# Exploring substitutions in a minibinder against a HicA toxin

The target is a bacterial addiction module toxin of the HicA family.

Target sequence: MSGVIPSLSPKEVTSALERLGFTCHRQKGSHKIYVKDDHQVTVPFHAKDLKKGTLHQIIKGTGVSVEEFLKNL

Starting minibinder: SLNLTMPEILEALKPVAQLAEDQGQHELADNIRGYVAAKRRTQESKQVVIGGGYNFAFILQKRGMREEAAALEELLEALDKAQ

Here is the predicted structure of the unmutated complex.
Amino acid sequence: MSGVIPSLSPKEVTSALERLGFTCHRQKGSHKIYVKDDHQVTVPFHAKDLKKGTLHQIIKGTGVSVEEFLKNL
Amino acid sequence: SLNLTMPEILEALKPVAQLAEDQGQHELADNIRGYVAAKRRTQESKQVVIGGGYNFAFILQKRGMREEAAALEELLEALDKAQ
Repeated sequence: MSGVIPSLSPKEVTSALERLGFTCHRQKGSHKIYVKDDHQVTVPFHAKDLKKGTLHQIIKGTGVSVEEFLKNL
Repeated sequence: SLNLTMPEILEALKPVAQLAEDQGQHELADNIRGYVAAKRRTQESKQVVIGGGYNFAFILQKRGMREEAAALEELLEALDKAQ
């Protein structure tokens, strides 16, 4: 369970980012840019669930552990 | 804002991969090189390059490489629009 990242929609991810203190700074094309302090995270805002590679990259960009990110879902 | 063809975008990504490597972003460099060399480029691999690229542009800005960051963001916009 804890070693498996669930399938997440862009809305679920952006909600978690906001709970972690990120703010949507701007939108570039099909991507929303979220910023907190020295961290920037880029989220594609398509209607479908984010694939594992994209989600891993997003979580890595937050600077928090996968566990901490998942607590904010 | 750039009206680049896919071949032109792929050529422009090669020096980006090298810059990423030089700046210690080894995973991004590998993802870009894999994307450029792929026989079939998927939407997933495209999104990984774009998202990682914007994150790299932010790193470049923090390191004072603002012209490189701006050029990268323009290239990523072109990639995002390309079919």

Every structure and binding effect described here is computed rather than measured.

## K62R

The first design swaps the binder's K62 for arginine, and computed binding stays about level with the starting sequence, our baseline. From helix 3, the lysine hydrogen bonds to the backbone of target D38. Arginine instead rests against D38 and forms a salt bridge with it. The trade appears to be an even one, and K62 stays.

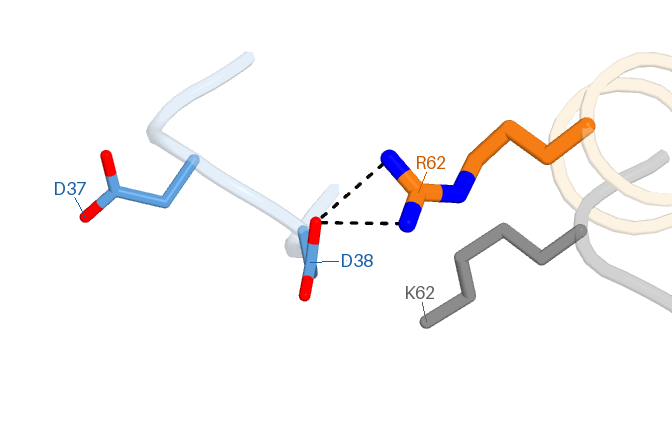
K62R beside target D37 and D38, with the old side chain in gray, the new one in orange and target residues in blue. Dashes in these pictures mark polar contacts in a single prediction; the text goes by what most predictions agree on, which may be fewer bonds.

## E73L

With leucine replacing E73 in the binder's helix 4, the modelled interaction gets weaker. The glutamate forms salt bridges with target R26 and K28, whereas the leucine design cannot be placed reliably on the target. A hydrocarbon side chain has no charge to offer this basic patch, which probably explains the loss.

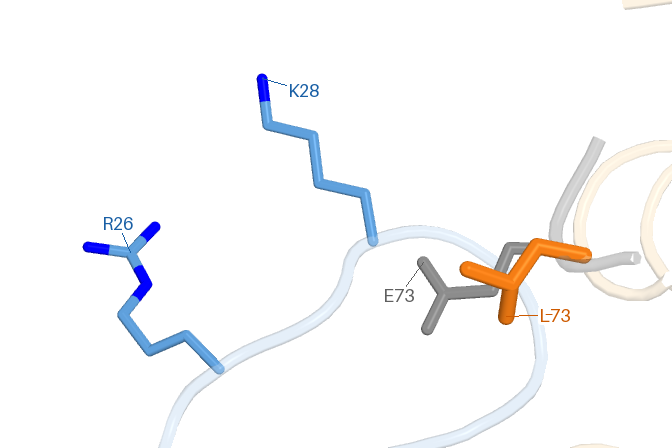
E73L with target R26 and K28.

## R63K

Changing the binder's R63 to lysine makes little difference to predicted binding. Neither side chain keeps up a contact with the target from this spot in helix 3, so there seems to be little to gain or lose. The baseline is unchanged.

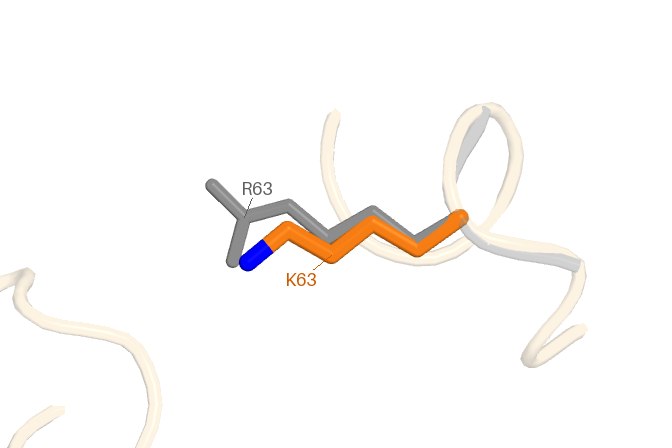
R63K, with no target residue near enough to be drawn.

## E27D

Shortening E27 to aspartate in the binder's helix 2 leaves computed binding roughly where it was. The glutamate makes a salt bridge with target K60, and aspartate offers the same charge with less reach. The new design's position on the target is uncertain, so we cannot tell whether the bridge survives. E27 is kept.

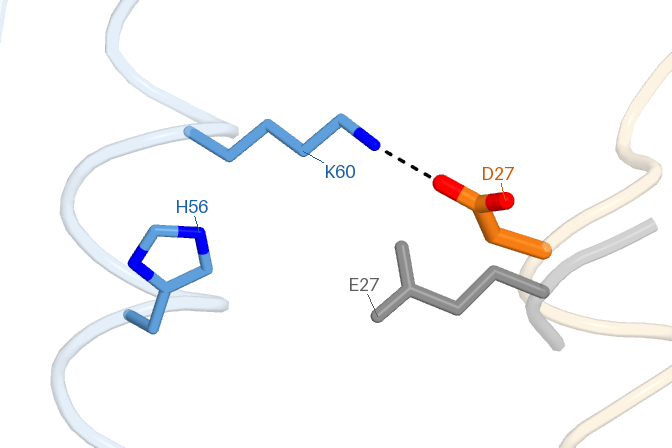
E27D near target H56 and K60.

## H26N

One position earlier in the binder, H26N is predicted to have about no effect on binding. The histidine has no lasting contact with the target, which may make it easy to replace. However, the asparagine design yields no dependable model of the complex, so contacts cannot confirm that reading. It is not carried forward.

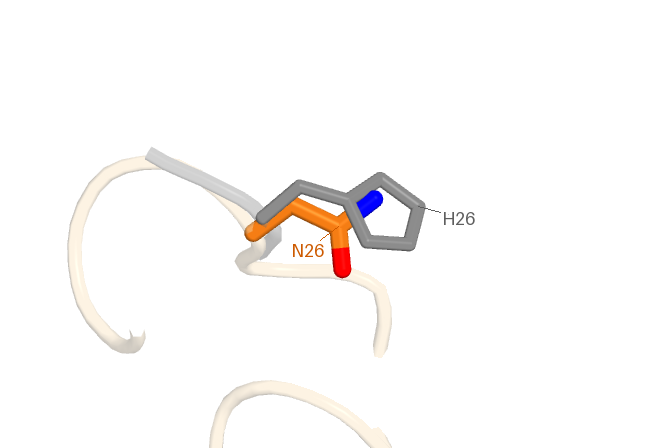
H26N, with no target residue within drawing distance.

## E44P

Proline at position 44, in the binder's helix 3, is predicted to impair binding. The baseline glutamate lies against target K51 and hydrogen bonds to the backbone of G53 and T54, as well as the T54 side chain. With proline, no clear binding arrangement emerges. Proline cannot reproduce those hydrogen bonds and can also distort a helix, so either effect could contribute.

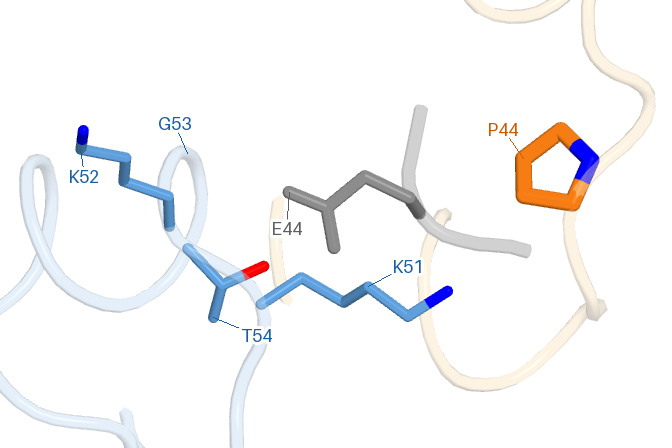
E44P laid onto the earlier design's pose, with target K51, K52, G53 and T54.

## E73R

Computed binding goes down when the binder's E73 becomes arginine. A positive charge now replaces the acid that pairs with target R26 and K28, and the resulting complex is too uncertain to read. Repulsion is plausible, but neutral leucine also does worse here, so the simplest inference is that the negative charge matters.

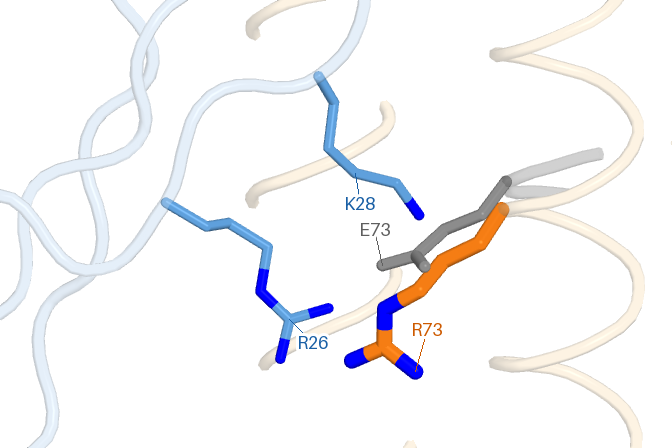
E73R with target R26 and K28.

## D80Y

Putting tyrosine in place of D80 in the binder's helix 4 weakens the modelled interaction. Aspartate hydrogen bonds to both the backbone and side chain of S30, in a target loop. The tyrosine design has no trustworthy placement. Its bulky ring may be a poor stand-in for a compact carboxylate against this loop, and D80 remains.

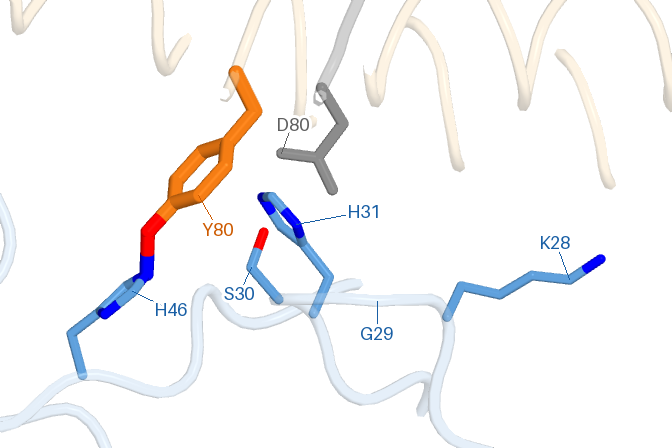
D80Y among target K28, G29, S30, H31 and H46.

## N55I

The substitution N55I, in the binder's helix 3, lowers computed binding. Asparagine hydrogen bonds to T42 on a target strand, while the isoleucine design leaves the docking unresolved. Isoleucine is similar in size but has no polar side-chain atoms, which suggests that this position needs to hydrogen bond. The design is set aside.

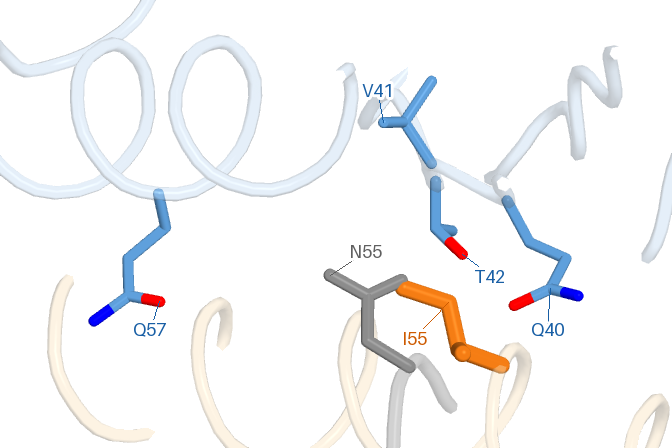
N55I with target Q40, V41, T42 and Q57.

## Q47S

Predicted binding holds about steady when Q47 in the binder's helix 3 shrinks to serine. Glutamine's hydrogen bond to target H31 disappears, and serine only grazes H31, P44, T54 and Q57. The lost bond apparently contributes little. The starting sequence is still the baseline.

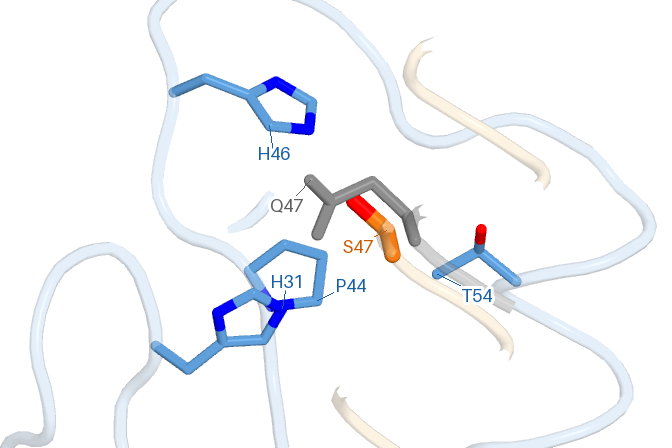
Q47S with target H31, P44, H46 and T54.

## E44A

Trimming the binder's E44 to alanine makes the modelled interaction weaker. A methyl group cannot supply glutamate's hydrogen bonds to target G53 and T54 and offers less surface to K51, though the new complex is too doubtful to inspect. Because alanine suits helices well, this result suggests that helix distortion is not needed to explain the proline outcome.

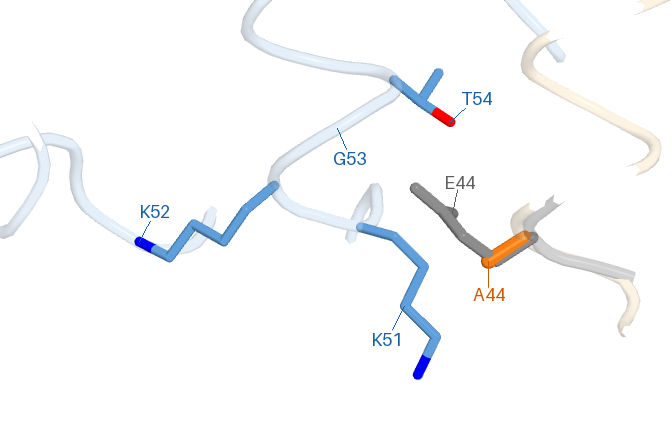
E44A beside target K51, K52, G53 and T54.

## E44H

Histidine at binder position 44 is predicted to impair binding, and the design finds no convincing fit on the target. Histidine can hydrogen bond, so polarity alone seems insufficient. Target G53 and T54 lie near the start of a helix, where exposed backbone NH groups often welcome a negative charge. That would account for glutamate outperforming proline, alanine and histidine alike.

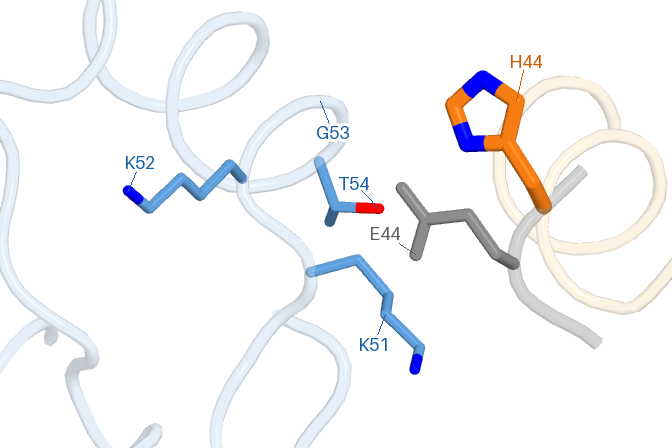
E44H beside target K51, K52, G53 and T54.

## N55D

When the binder's N55 becomes aspartate, computed binding goes up sharply. Asparagine hydrogen bonds only to target T42. Aspartate keeps that link, adds hydrogen bonds to Q40 and the T42 backbone, and nestles against Q40 and V41.

The side chains have nearly the same shape, but aspartate replaces a hydrogen bond donor with an acceptor and carries a charge. Together with the isoleucine result, this suggests that the strand favors strong acceptors. N55D enters the baseline.

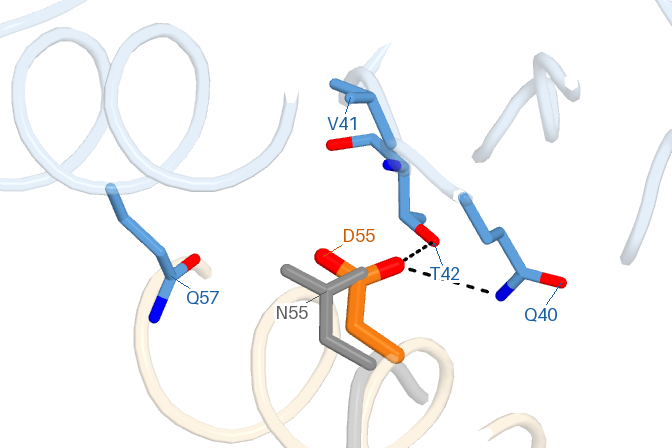
N55D with target Q40, V41, T42 and Q57.

## Q47D

Added to the N55D baseline, Q47D is predicted to improve binding. Where glutamine hydrogen bonds to target H31, aspartate sits against target P44 and hydrogen bonds to H46. The binder's Q43 also gains packing and a hydrogen bond with H46, while the backbone of binder G52 loses its bond to target Q57. The closer hold on H46 seems to outweigh the losses, and Q47D is carried forward.

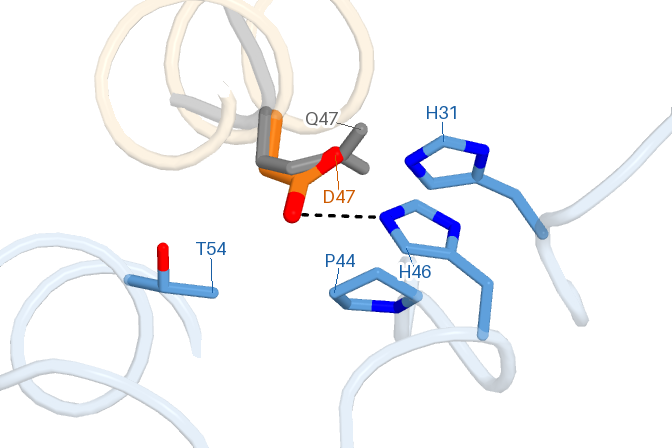
Q47D with target H31, P44, H46 and T54.

## V48N

Replacing V48 with asparagine in the binder's helix 3 makes the modelled interaction stronger. Valine's contact is a hydrogen bond from its own backbone to target Q57. Asparagine retains it, leans against Q57 and hydrogen bonds to target T54. Binder N31 also picks up a hydrogen bond to Q57. An amide likely suits this polar face of the target helix better than a hydrocarbon does. V48N joins N55D and Q47D in the baseline.

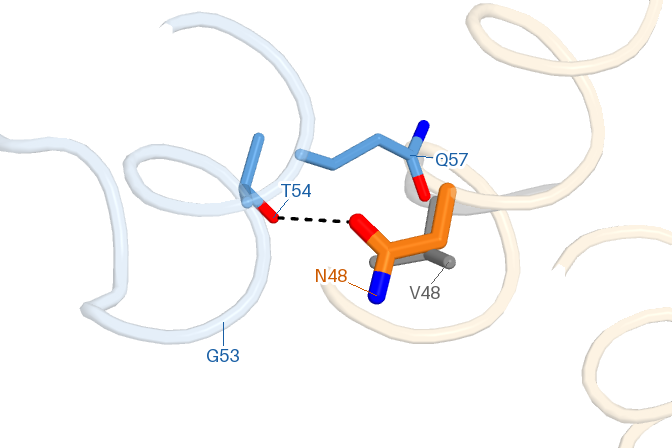
V48N near target G53, T54 and Q57.

## D47S

Serine in place of the binder's D47 sends computed binding down steeply. It still touches target P44, but aspartate's hydrogen bond to target H46 is gone, and binder Q43 stops packing against that histidine. Serine may lack the reach or charge to engage H46. It roughly matches glutamine in the starting design, but glutamine makes no such bond either. D47 stays.

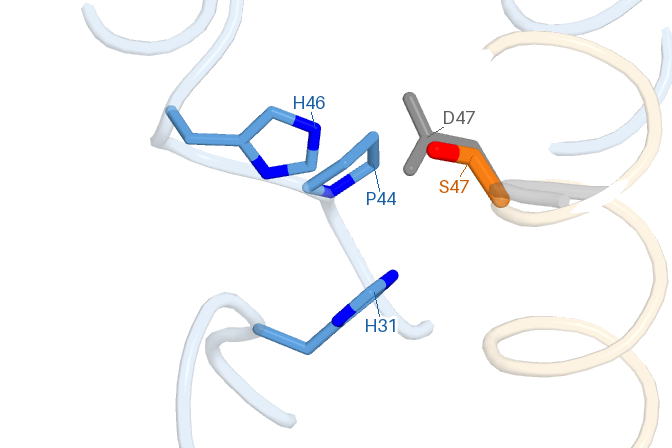
D47S with target H31, P44 and H46.

## D55N

Returning the binder's D55 to asparagine is predicted to impair binding severely. The position's contacts shrink to hydrogen bonding with target T42, and binder F58 loses contact with target V35. This mirrors N55D and suggests that the carboxylate remains important with D47 and N48 present. The baseline keeps its aspartate.

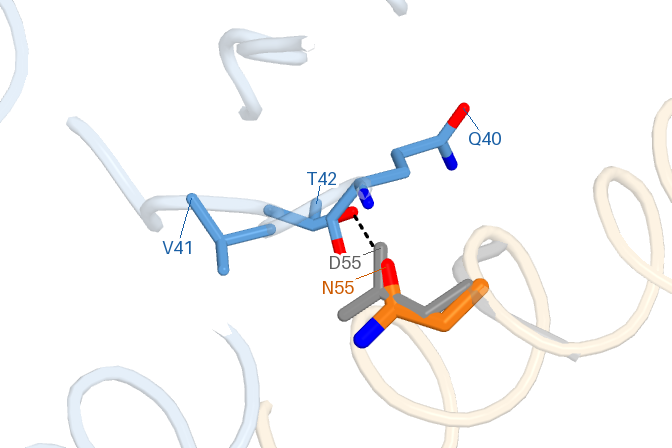
D55N with target Q40, V41 and T42.

## D47L

With leucine at binder position 47, the modelled interaction gets much weaker. Leucine lies against target H31 and P44, and its backbone hydrogen bonds to H31, but aspartate's bond to H46 is lost. Binder Q43 also lets go of H46, and binder N31 loses its bond to target Q57. The added packing appears to be poor compensation for this polar network, so the substitution is dropped.

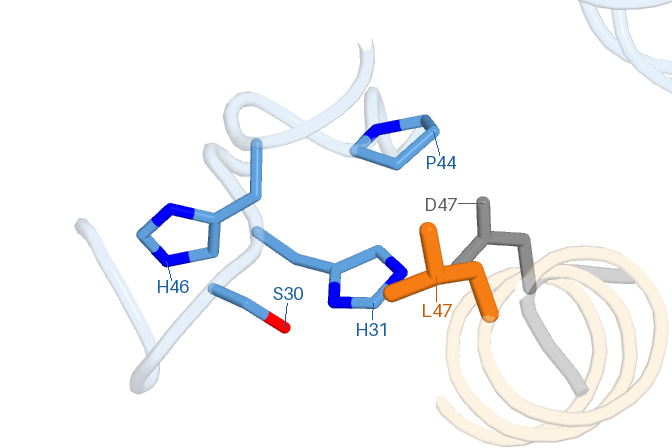
D47L among target S30, H31, P44 and H46.

## The final design: Q47D, V48N and N55D

The best design overall carries Q47D, V48N and N55D, all in helix 3. Its computed binding is far stronger than that of the starting design, and its interface is predicted with confidence.

Final sequence: SLNLTMPEILEALKPVAQLAEDQGQHELADNIRGYVAAKRRTQESKDNVIGGGYDFAFILQKRGMREEAAALEELLEALDKAQ

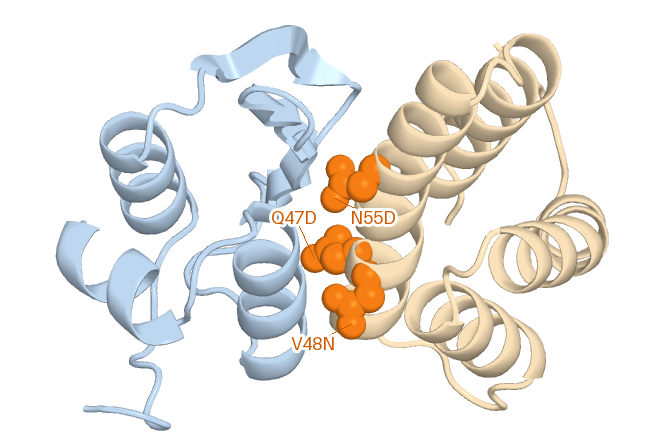
The whole final complex, with the target in pale blue, the binder in pale orange and the side chains of Q47D, V48N and N55D as orange spheres.

## What this target wants from a binder

The predictions favor short, polar side chains along helix 3. Aspartate at binder position 55 gives the largest gain, engaging the target strand from Q40 to T42. Aspartate at 47 holds target H46 alongside binder Q43, and asparagine at 48 meets target T54 and Q57.

They also favor keeping the surrounding acids. In the final model, binder E44 bonds to the backbone of target G53, binder D80 bonds to target S30, and binder E73 pairs with target R26. Target K28 now pairs with binder E77. That glutamate is untested, as are the binder's I50, Y54 and F58, which supply nonpolar and aromatic packing. Modest swaps at binder positions 26, 27, 62 and 63 change little, although the models for the first two are uncertain.

The substitutions to avoid, by these predictions, remove a well-placed charge or hydrogen bond acceptor from the binder: proline, alanine or histidine at 44, serine or leucine in place of D47, isoleucine or asparagine at 55, leucine or arginine at 73, and tyrosine at 80. At each of these positions, computed binding is strongest with a carboxylate.